The target is the quinol monooxygenase YgiN from Actinomycetes: MTYGRLGRFTAQPGGRDELVAVLRRAAEAMHRDPGCLHYVVGTSQEPDAVWVWEAWTDKAAHDASLEPPEVRETIAAAMPLIAGMSDVAELDVVGGKGLPEEHA

The starting binder is a nanobody (VHH) of 120 residues: EVQLAESGGGLVEPGGSLRLSCAASGRTFRIRIMGWGRQAPGKQRELVATITDDGTAFYVDSVKGRFTISRDNAKNTVYLQMNSLKPEDTAVYYCNAALKPDFNEDGWSWGQGTQVTVSS

The predicted pose of the binder on its target:
Amino acid sequence: MTYGRLGRFTAQPGGRDELVAVLRRAAEAMHRDPGCLHYVVGTSQEPDAVWVWEAWTDKAAHDASLEPPEVRETIAAAMPLIAGMSDVAELDVVGGKGLPEEHA
Amino acid sequence: EVQLAESGGGLVEPGGSLRLSCAASGRTFRIRIMGWGRQAPGKQRELVATITDDGTAFYVDSVKGRFTISRDNAKNTVYLQMNSLKPEDTAVYYCNAALKPDFNEDGWSWGQGTQVTVSS
């Protein structure tokens, strides 16, 4: 079943641009991961928020994506930029445009 | 669940040094990222240093060159060497462990904290 994640991260004051840069590096690495269907980084009118939408072929593909040392370094670099308030919803993807049809 | 126990805090003069330690116990298998945060009175808690299980360290600008994070994976222990301490470093320091290395704070564990006071 297609596995989705929607995260909202609050950056430390003055740190949003740097957090976006770190997350965009994570997104760039996902081009090489065949289990990643979408990895989208965005901002909103909320001044310190950064949003990440992800879609994966399954949860195991997502979990495996965290094992490379380069990914762990990216996460460790990002953690000080986060103000300690992050919401992540895990989703069973039920459909939508830009996704495989008829998934379970 | 992992439990984190900090030690090494205290009162120190400006320019002095302290070394913090934090031992992890409980479900400690493969703690990928450890770190140190601090919370000064009236401020939000901020991570100041993180370190991966292979030893790569990251710091916020306010502590670069003065603080050094290190870890001993065999003991599941993380250290923070704090040099050239300033009154602005006064805070409760909290040990941090990320059992799952993702951006979600729900997977982050924090210790009870140890007070560091830099008196001028």
């Amino acid at each position: 079943m297609t596995y989705g994640r929607l995260g909202r991260f609050t950056a430390q004051p003055g740190g949003r641009d740097e957090l976006v840069a770190v997350l965009r590096r994570a997104a760039e690495a996902m081009h090489r991961d065949p289990g990643c269907l979408h990895y989208v980084v965005g901002t909103s009118q909320e001044p310190d928020a950064v949003w990440v939408w992800e879609a994966w072929t399954d949860k195991a593909a997502h979990d495996a994506s965290l094992e490379p040392p380069e990914v762990r370094e990216t996460i460790a670099a990002a953690m000080p930029l986060i103000a300690g308030m992050s919401d992540v919803a895990e989703l069973d993807v039920v459909g939508g445009k830009g996704l495989p049809e008829e998934h379970a | 669940e992992v439990q984190l126990a900090e030690s090494g805090g205290g009162l120190v003069e400006p320019g002095g040094s302290l070394r913090l330690s934090c031992a992890a116990s409980g479900r400690t298998f493969r703690i990928r990222i450890m770190g140190w945060g601090r919370q000064a009175p009236g401020k939000q808690r901020e991570l100041v240093a993180t370190i991966t299980d292979d030893g790569t360290a990251f710091y916020v600008d306010s502590v670069k060159g003065r603080f050094t994070i290190s870890r001993d994976n065999a003991k599941n222990t993380v250290y923070l060497q704090m040099n050239s301490l300033k009154p602005e470093d006064t805070a409760v320091y909290y040990c941090n462990a990320a059992l799952k290395p993702d951006f979600n704070e729900d997977g982050w564990s924090w210790g009870q904290g140890t007070q560091v006071t830099v008196s001028s």

The site centres on a helical stretch of the target, where charged Arg72 and Glu73 lead into a nonpolar run from Ile75 to Pro80. The nanobody covers this stretch mainly with CDR1, CDR2 and framework residue Leu47. Its CDR3 also reaches the target's strand residues Arg5, Phe9 and Val88 and the loop from Ile82 to Ser86. Residues are numbered sequentially along each chain, without an antibody numbering scheme. All structures and binding effects described here are computed predictions, not experimental measurements.

The first variant, K100I in CDR3, is a far poorer predicted binder than the starting design. Lys100 lies near the target's Lys59, and isoleucine would remove that pairing of like charges, yet the variant cannot be placed reliably on the target. The starting contacts do not explain the loss. Lysine may contribute more than the repulsion costs, or a β-branched side chain may not suit the loop. Lys100 stays.

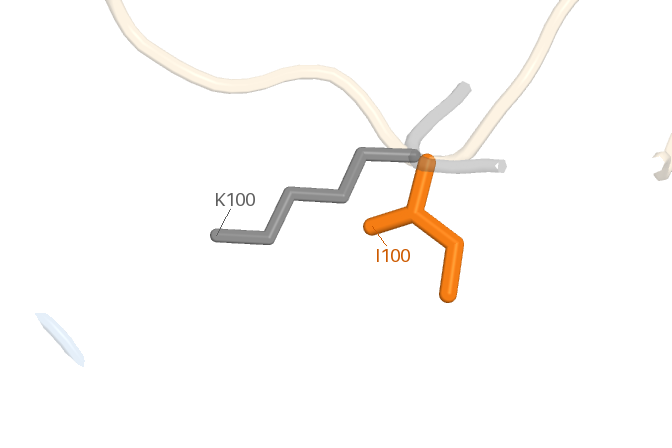
The K100I substitution, with the old side chain in gray and the new one in orange; target residues, blue in close-ups, are too distant to appear here. Only one of the repeated predictions is pictured each time, with dashes for its possible hydrogen bonds; a bond that most other predictions lack is treated as absent in the text.

With A98R, also in CDR3, predicted affinity decreases. Ala98 only grazes the target's Met79, and the much longer arginine does no more. Elsewhere, binder Pro101 gains contact with target Leu66, but binder Glu105 loses its hydrogen bond to the Ser86 backbone and binder Trp108 leaves Ile82. Accommodating a large charged group here seems to disturb the loop, and the starting design remains the running best.

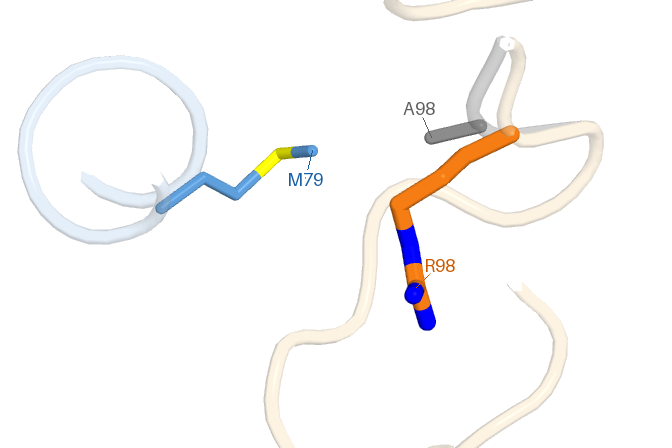
The A98R substitution beside target Met79.

A98N, at the same position, gives a better predicted binder. Asparagine rests against the target's Met79, which alanine hardly reaches. Along CDR3, Asp102 gains contact with target Leu66, Phe103 exchanges Ile82 for Thr74, and Glu105 adds a hydrogen bond to Ser86, although Trp108 again leaves Ile82. A modest increase in size plausibly fills the space beside Met79 without the bulk or charge of arginine. A98N is carried forward.

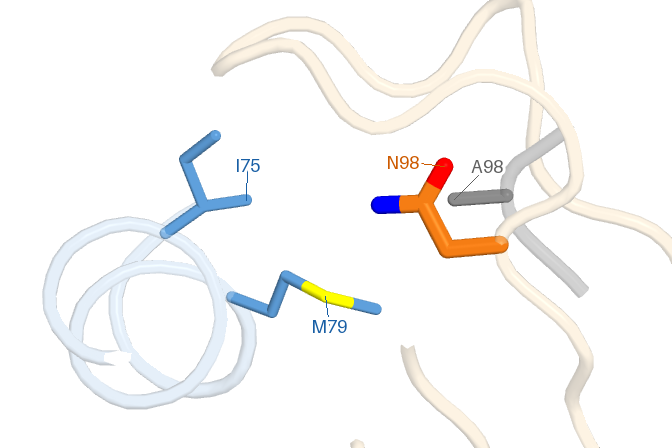
The A98N substitution with target Ile75 and Met79.

Predicted affinity falls sharply with T50M + N98H. In the running best, Thr50 of CDR2 hydrogen-bonds to the backbone of target Ala76 and lies against Ala76, Met79 and Pro80. The variant docks differently: Met50 touches only Met79, while His98 moves to target Met85 and Asp87, forming a hydrogen bond with the latter. The larger side chains may crowd the original arrangement, but their effects cannot be separated. Neither is kept.

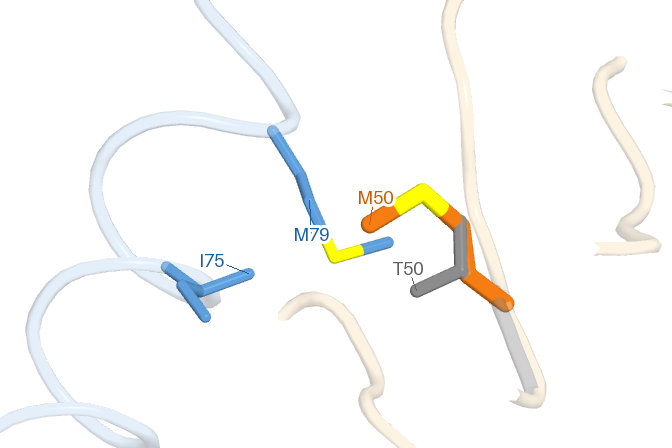
T50M with target Ile75 and Met79, the earlier binder superimposed on the new pose.

N98G also produces a far poorer predicted binder. Glycine removes the side chain that meets target Met79, and no dependable binding arrangement emerges. Lost packing and added backbone flexibility could both contribute. Together with the alanine and arginine results, this suggests that position 98 suits a side chain of intermediate size, and Asn98 is retained.

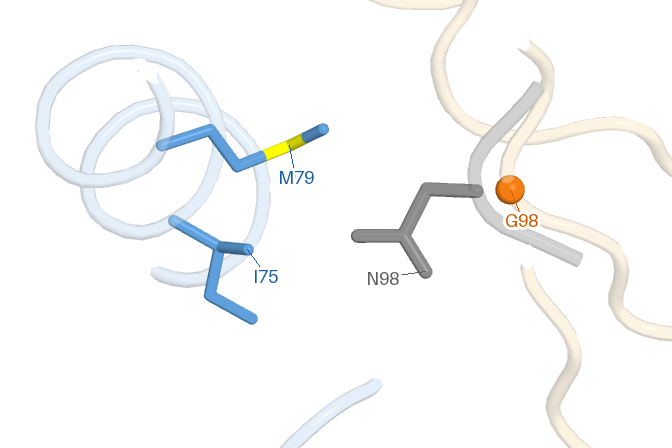
N98G with target Ile75 and Met79, the variant superimposed on the earlier design's pose.

The substitution W108F, near the end of CDR3, greatly decreases predicted affinity. Phenylalanine touches target Met79 just as tryptophan does, so the visible differences lie elsewhere. Binder Glu105 loses its contact with Gly84 and its hydrogen bond to the Met85 backbone. Binder Phe103 shifts from Thr74 toward Met79 and Ile82, and binder Val60 meets Pro80. The smaller, wholly nonpolar ring may let CDR3 settle in a way that loosens its hold on the target loop. Trp108 stays.

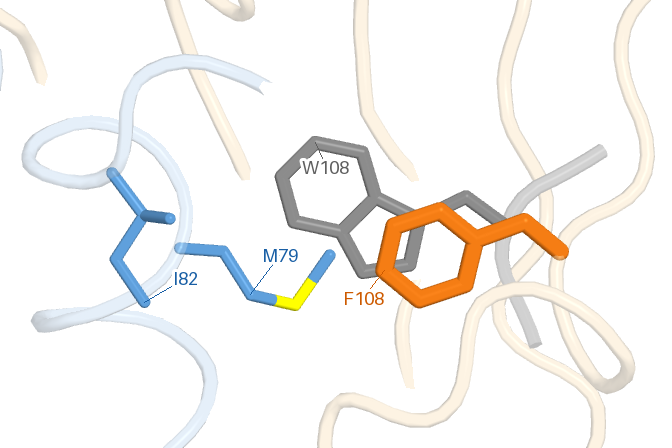
The W108F substitution with target Met79 and Ile82.

Predicted affinity increases with R32P + D54R. In CDR1, Arg32 forms a salt bridge with target Glu67 but also sits close to the positive Arg72; proline gives up the bridge and keeps contact with Arg72. In CDR2, Asp54 lies near the negative Glu73 of the target, whereas its replacement, arginine, rests against Pro69. Binder Glu105 loses a hydrogen bond to Ser86. Each substitution removes a like-charge pairing, which is a reasonable explanation for the gain, though neither can be credited alone. Both enter the running best.

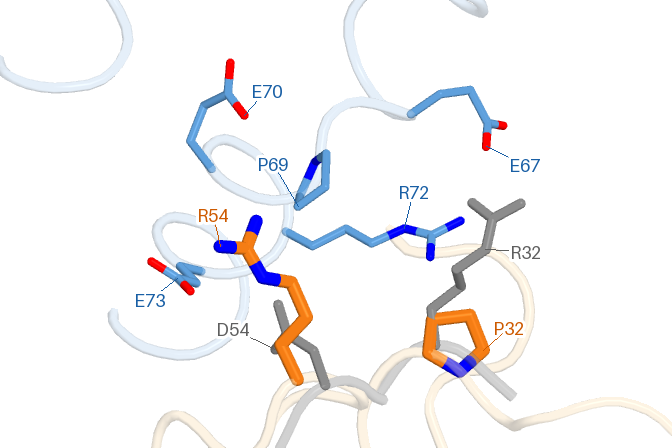
R32P and D54R with target Glu67, Pro69, Glu70, Arg72 and Glu73.

The variant P32E + T50G is a much poorer predicted binder. It replaces the proline that touches target Arg72 and strips away the threonine side chain that lies against Ala76, Met79 and Pro80. Glutamate might be expected to pair with Arg72, but the variant has no reliable pose in which to check this. Either substitution could be responsible, and both are dropped.

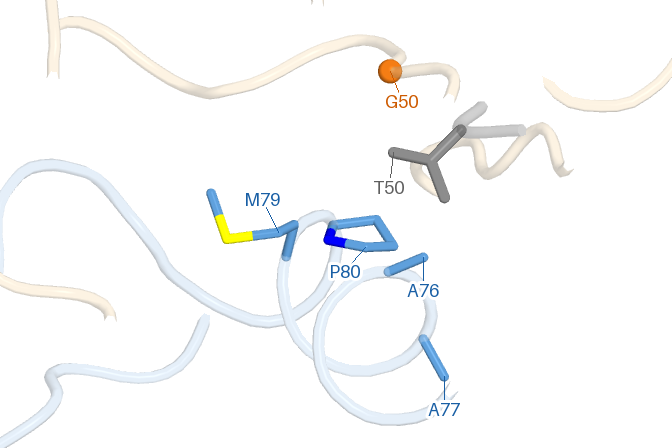
T50G with target Ala76, Ala77, Met79 and Pro80.

T56N in CDR2 leaves predicted affinity about the same. Threonine and asparagine both touch the target's Glu73 and hydrogen-bond to it. Either small polar side chain appears able to supply the donor that this carboxylate accepts. The running best keeps Thr56.

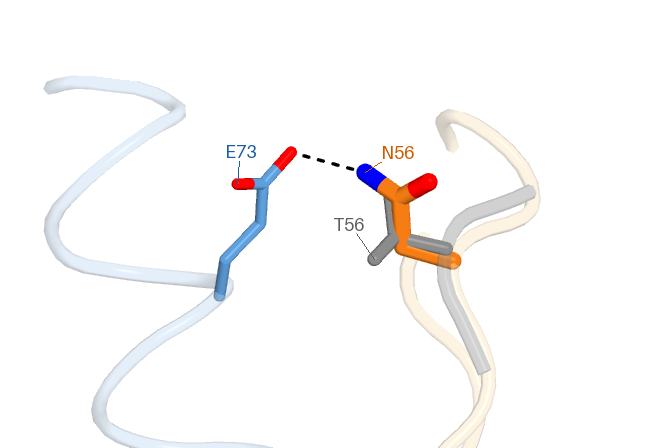
The T56N substitution beside target Glu73.

A large decrease in predicted affinity follows P32E + I33Y in CDR1. Before the change, Pro32 touches target Arg72, and Ile33 fits against Ile75, Ala76 and Met79. Afterward the nanobody adopts another pose, in which Tyr33 only brushes target His62 and Glu32 pairs with Arg5 while lying near the negative Asp87 and Glu90. Tyrosine may be too bulky for the nonpolar patch, but both variants containing P32E fare badly, so the cause is unresolved. The pair is discarded.

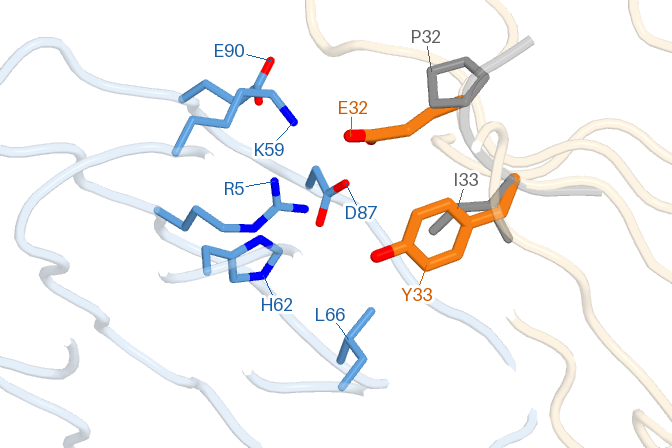
P32E and I33Y with target Arg5, Lys59, His62, Leu66, Asp87 and Glu90, the earlier binder superimposed on the new pose.

F103L in CDR3 yields a better predicted binder. Phe103 occupies a largely hydrophobic pocket, touching target Phe9, Leu23, Thr74, Ile75 and Ala78. Leucine keeps Phe9 and Ala78, gives up the others and reaches Ile82. Meanwhile binder Glu105 regains its hydrogen bond to Ser86, and binder Asp102 parts from Leu66. The smaller aliphatic side chain may seat more comfortably, suggesting that fit matters more here than the breadth of contact. F103L joins the running best.

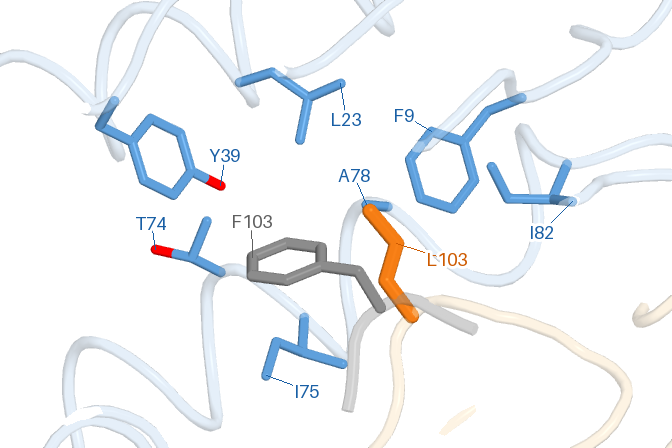
F103L among target Phe9, Leu23, Tyr39, Thr74, Ile75, Ala78 and Ile82.

With T50V, predicted affinity is essentially unchanged. Valine resembles threonine in shape but has no hydroxyl, so the hydrogen bond to the target's Ala76 backbone disappears. Contact with Met79 goes too, while Ala76 and Pro80 remain covered. A compact branched shape therefore seems sufficient here, even without the hydrogen bond. Thr50 is retained.

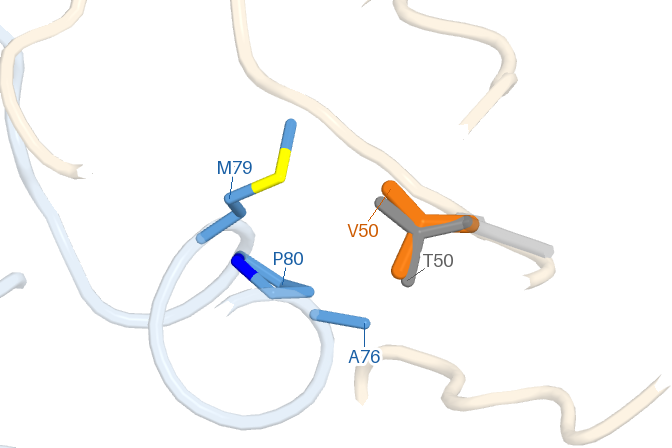
The T50V substitution with target Ala76, Met79 and Pro80.

P101F makes the nanobody a far poorer predicted binder. Pro101 in CDR3 lies against target Leu66 and Ile75; phenylalanine keeps Leu66 but meets Arg72 in place of Ile75. That exchange alone hardly explains so large an effect. Proline also restricts the backbone, and it may help hold CDR3 in a shape that suits the site. It stays in the running best.

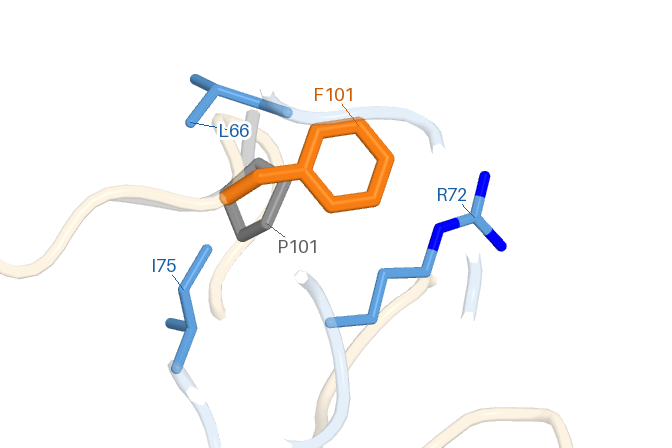
The P101F substitution with target Leu66, Arg72 and Ile75.

F58Y in CDR2 has little effect on predicted affinity. Both rings lie along target Glu73, Ala76 and Ala77, and tyrosine adds a hydrogen bond to the Glu73 backbone. The new bond may only repay the cost of taking the polar groups out of water. Phe58 is kept.

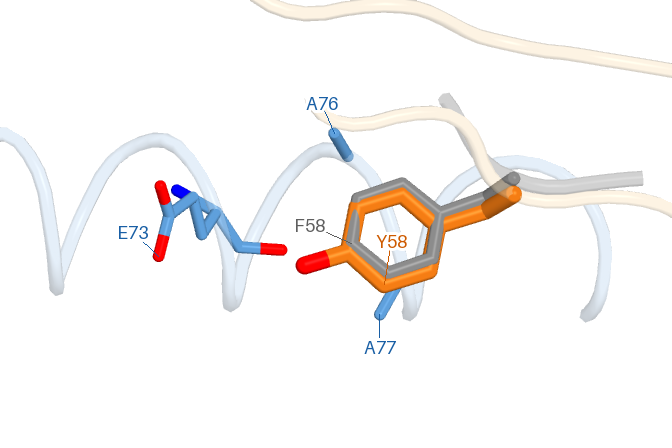
The F58Y substitution with target Glu73, Ala76 and Ala77.

The W108Y variant is about as good a predicted binder as the running best. Tyrosine preserves the contact with target Met79, and binder Glu105 loses a hydrogen bond to Ser86 but keeps those to the target backbone. Since phenylalanine is so costly at this position, ring size alone is an unlikely explanation. The polar group or longer reach that tyrosine and tryptophan share may matter, although the two substitutions are made in different backgrounds. Trp108 remains.

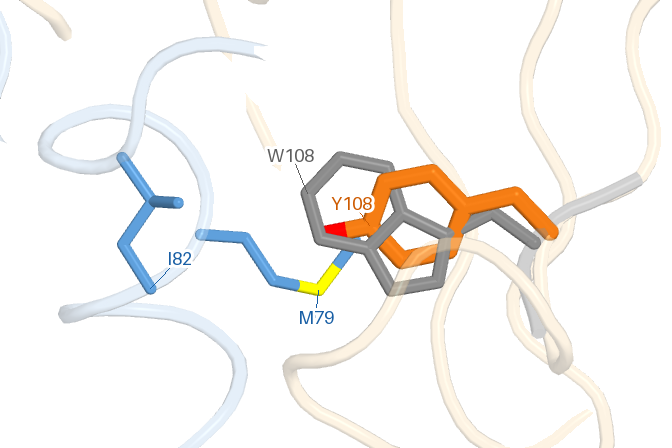
The W108Y substitution with target Met79 and Ile82.

Predicted affinity drops steeply with P32A + N98R. Ala32 makes no lasting contact where proline touches target Arg72, while Arg98, like asparagine, lies against Met79. Binder Asp53 gains packing against Arg72, but binder Arg30 now brings a like charge near it. In CDR3, Pro101 loses target Ile75, and Glu105 loses Gly84 and its bond to the Ser86 backbone. That bond is also lost with A98R, which hints that arginine again disturbs the loop, though P32A may share the blame. Neither is adopted.

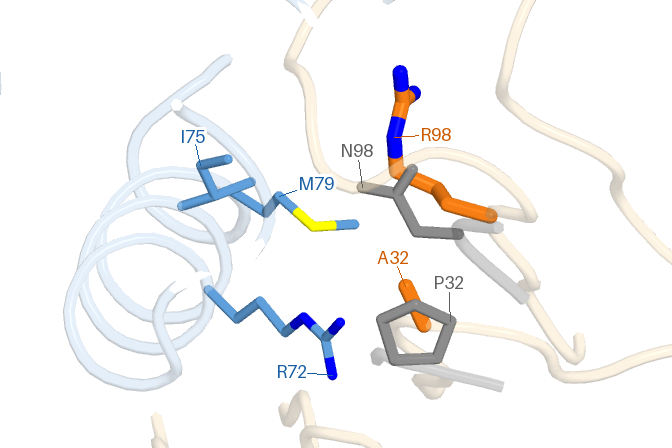
P32A and N98R with target Arg72, Ile75 and Met79.

L103V brings no appreciable change in predicted affinity. Valine keeps leucine's contacts with target Phe9 and Ile82 and touches Ile75 in place of Ala78. The pocket appears to accept either branched aliphatic side chain, and Leu103 stays.

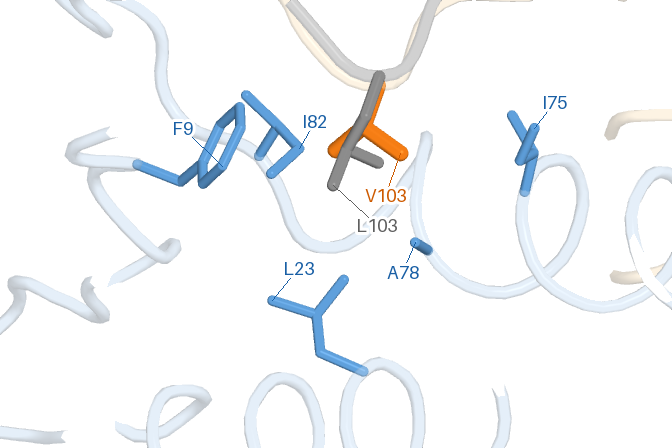
L103V among target Phe9, Leu23, Ile75, Ala78 and Ile82.

The best design overall carries R32P + D54R + A98N + F103L and is a far better predicted binder than the start: EVQLAESGGGLVEPGGSLRLSCAASGRTFRIPIMGWGRQAPGKQRELVATITDRGTAFYVDSVKGRFTISRDNAKNTVYLQMNSLKPEDTAVYYCNANLKPDLNEDGWSWGQGTQVTVSS

Its interface is modelled with confidence. In this complex, binder Arg54 forms a salt bridge with target Glu73, and framework Glu46 touches target Gln12. Binder Lys100, although near the positive Arg5 and Lys59, pairs with target Asp63 and lies against Leu66, which offers a possible reason for the cost of K100I.

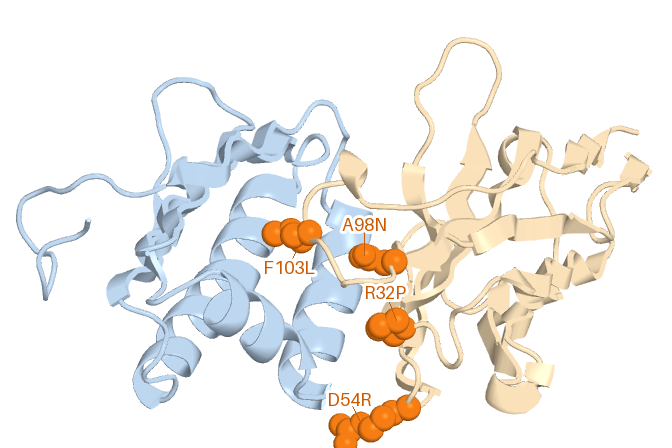
The whole final complex, with the target in pale blue, the binder in pale orange and the side chains that differ from the start as orange spheres.

Against this target, the predictions favor a binder that covers the nonpolar helical surface around Ala76, Met79 and Pro80 with closely fitting side chains. Binder Ile33, Leu47 and an aromatic ring at 58 supply much of that cover, along with threonine or valine at 50, asparagine at 98 and tryptophan or tyrosine at 108. The pocket by target Phe9 prefers leucine or valine at binder position 103 to phenylalanine.

Around this core, the predictions favor matched polar groups. Binder Asp53 faces Arg72, Arg54 and a small hydrogen-bond donor at 56 face Glu73, and uncharged Pro32 sits beside Arg72, with the benefit of Pro32 and Arg54 seen only as a pair. In CDR3, the favored design keeps Lys100 and Pro101, pairs Asp102 with target Arg5, and holds the backbone of target Met85 and Ser86 through Glu105.

The single substitutions to avoid are those placing glycine or arginine at 98, isoleucine at 100, or phenylalanine at 101 or 108. Glutamate or alanine at 32, tyrosine at 33, methionine or glycine at 50 and histidine at 98 also warrant caution, though each lowers predicted affinity as part of a pair and is untested alone.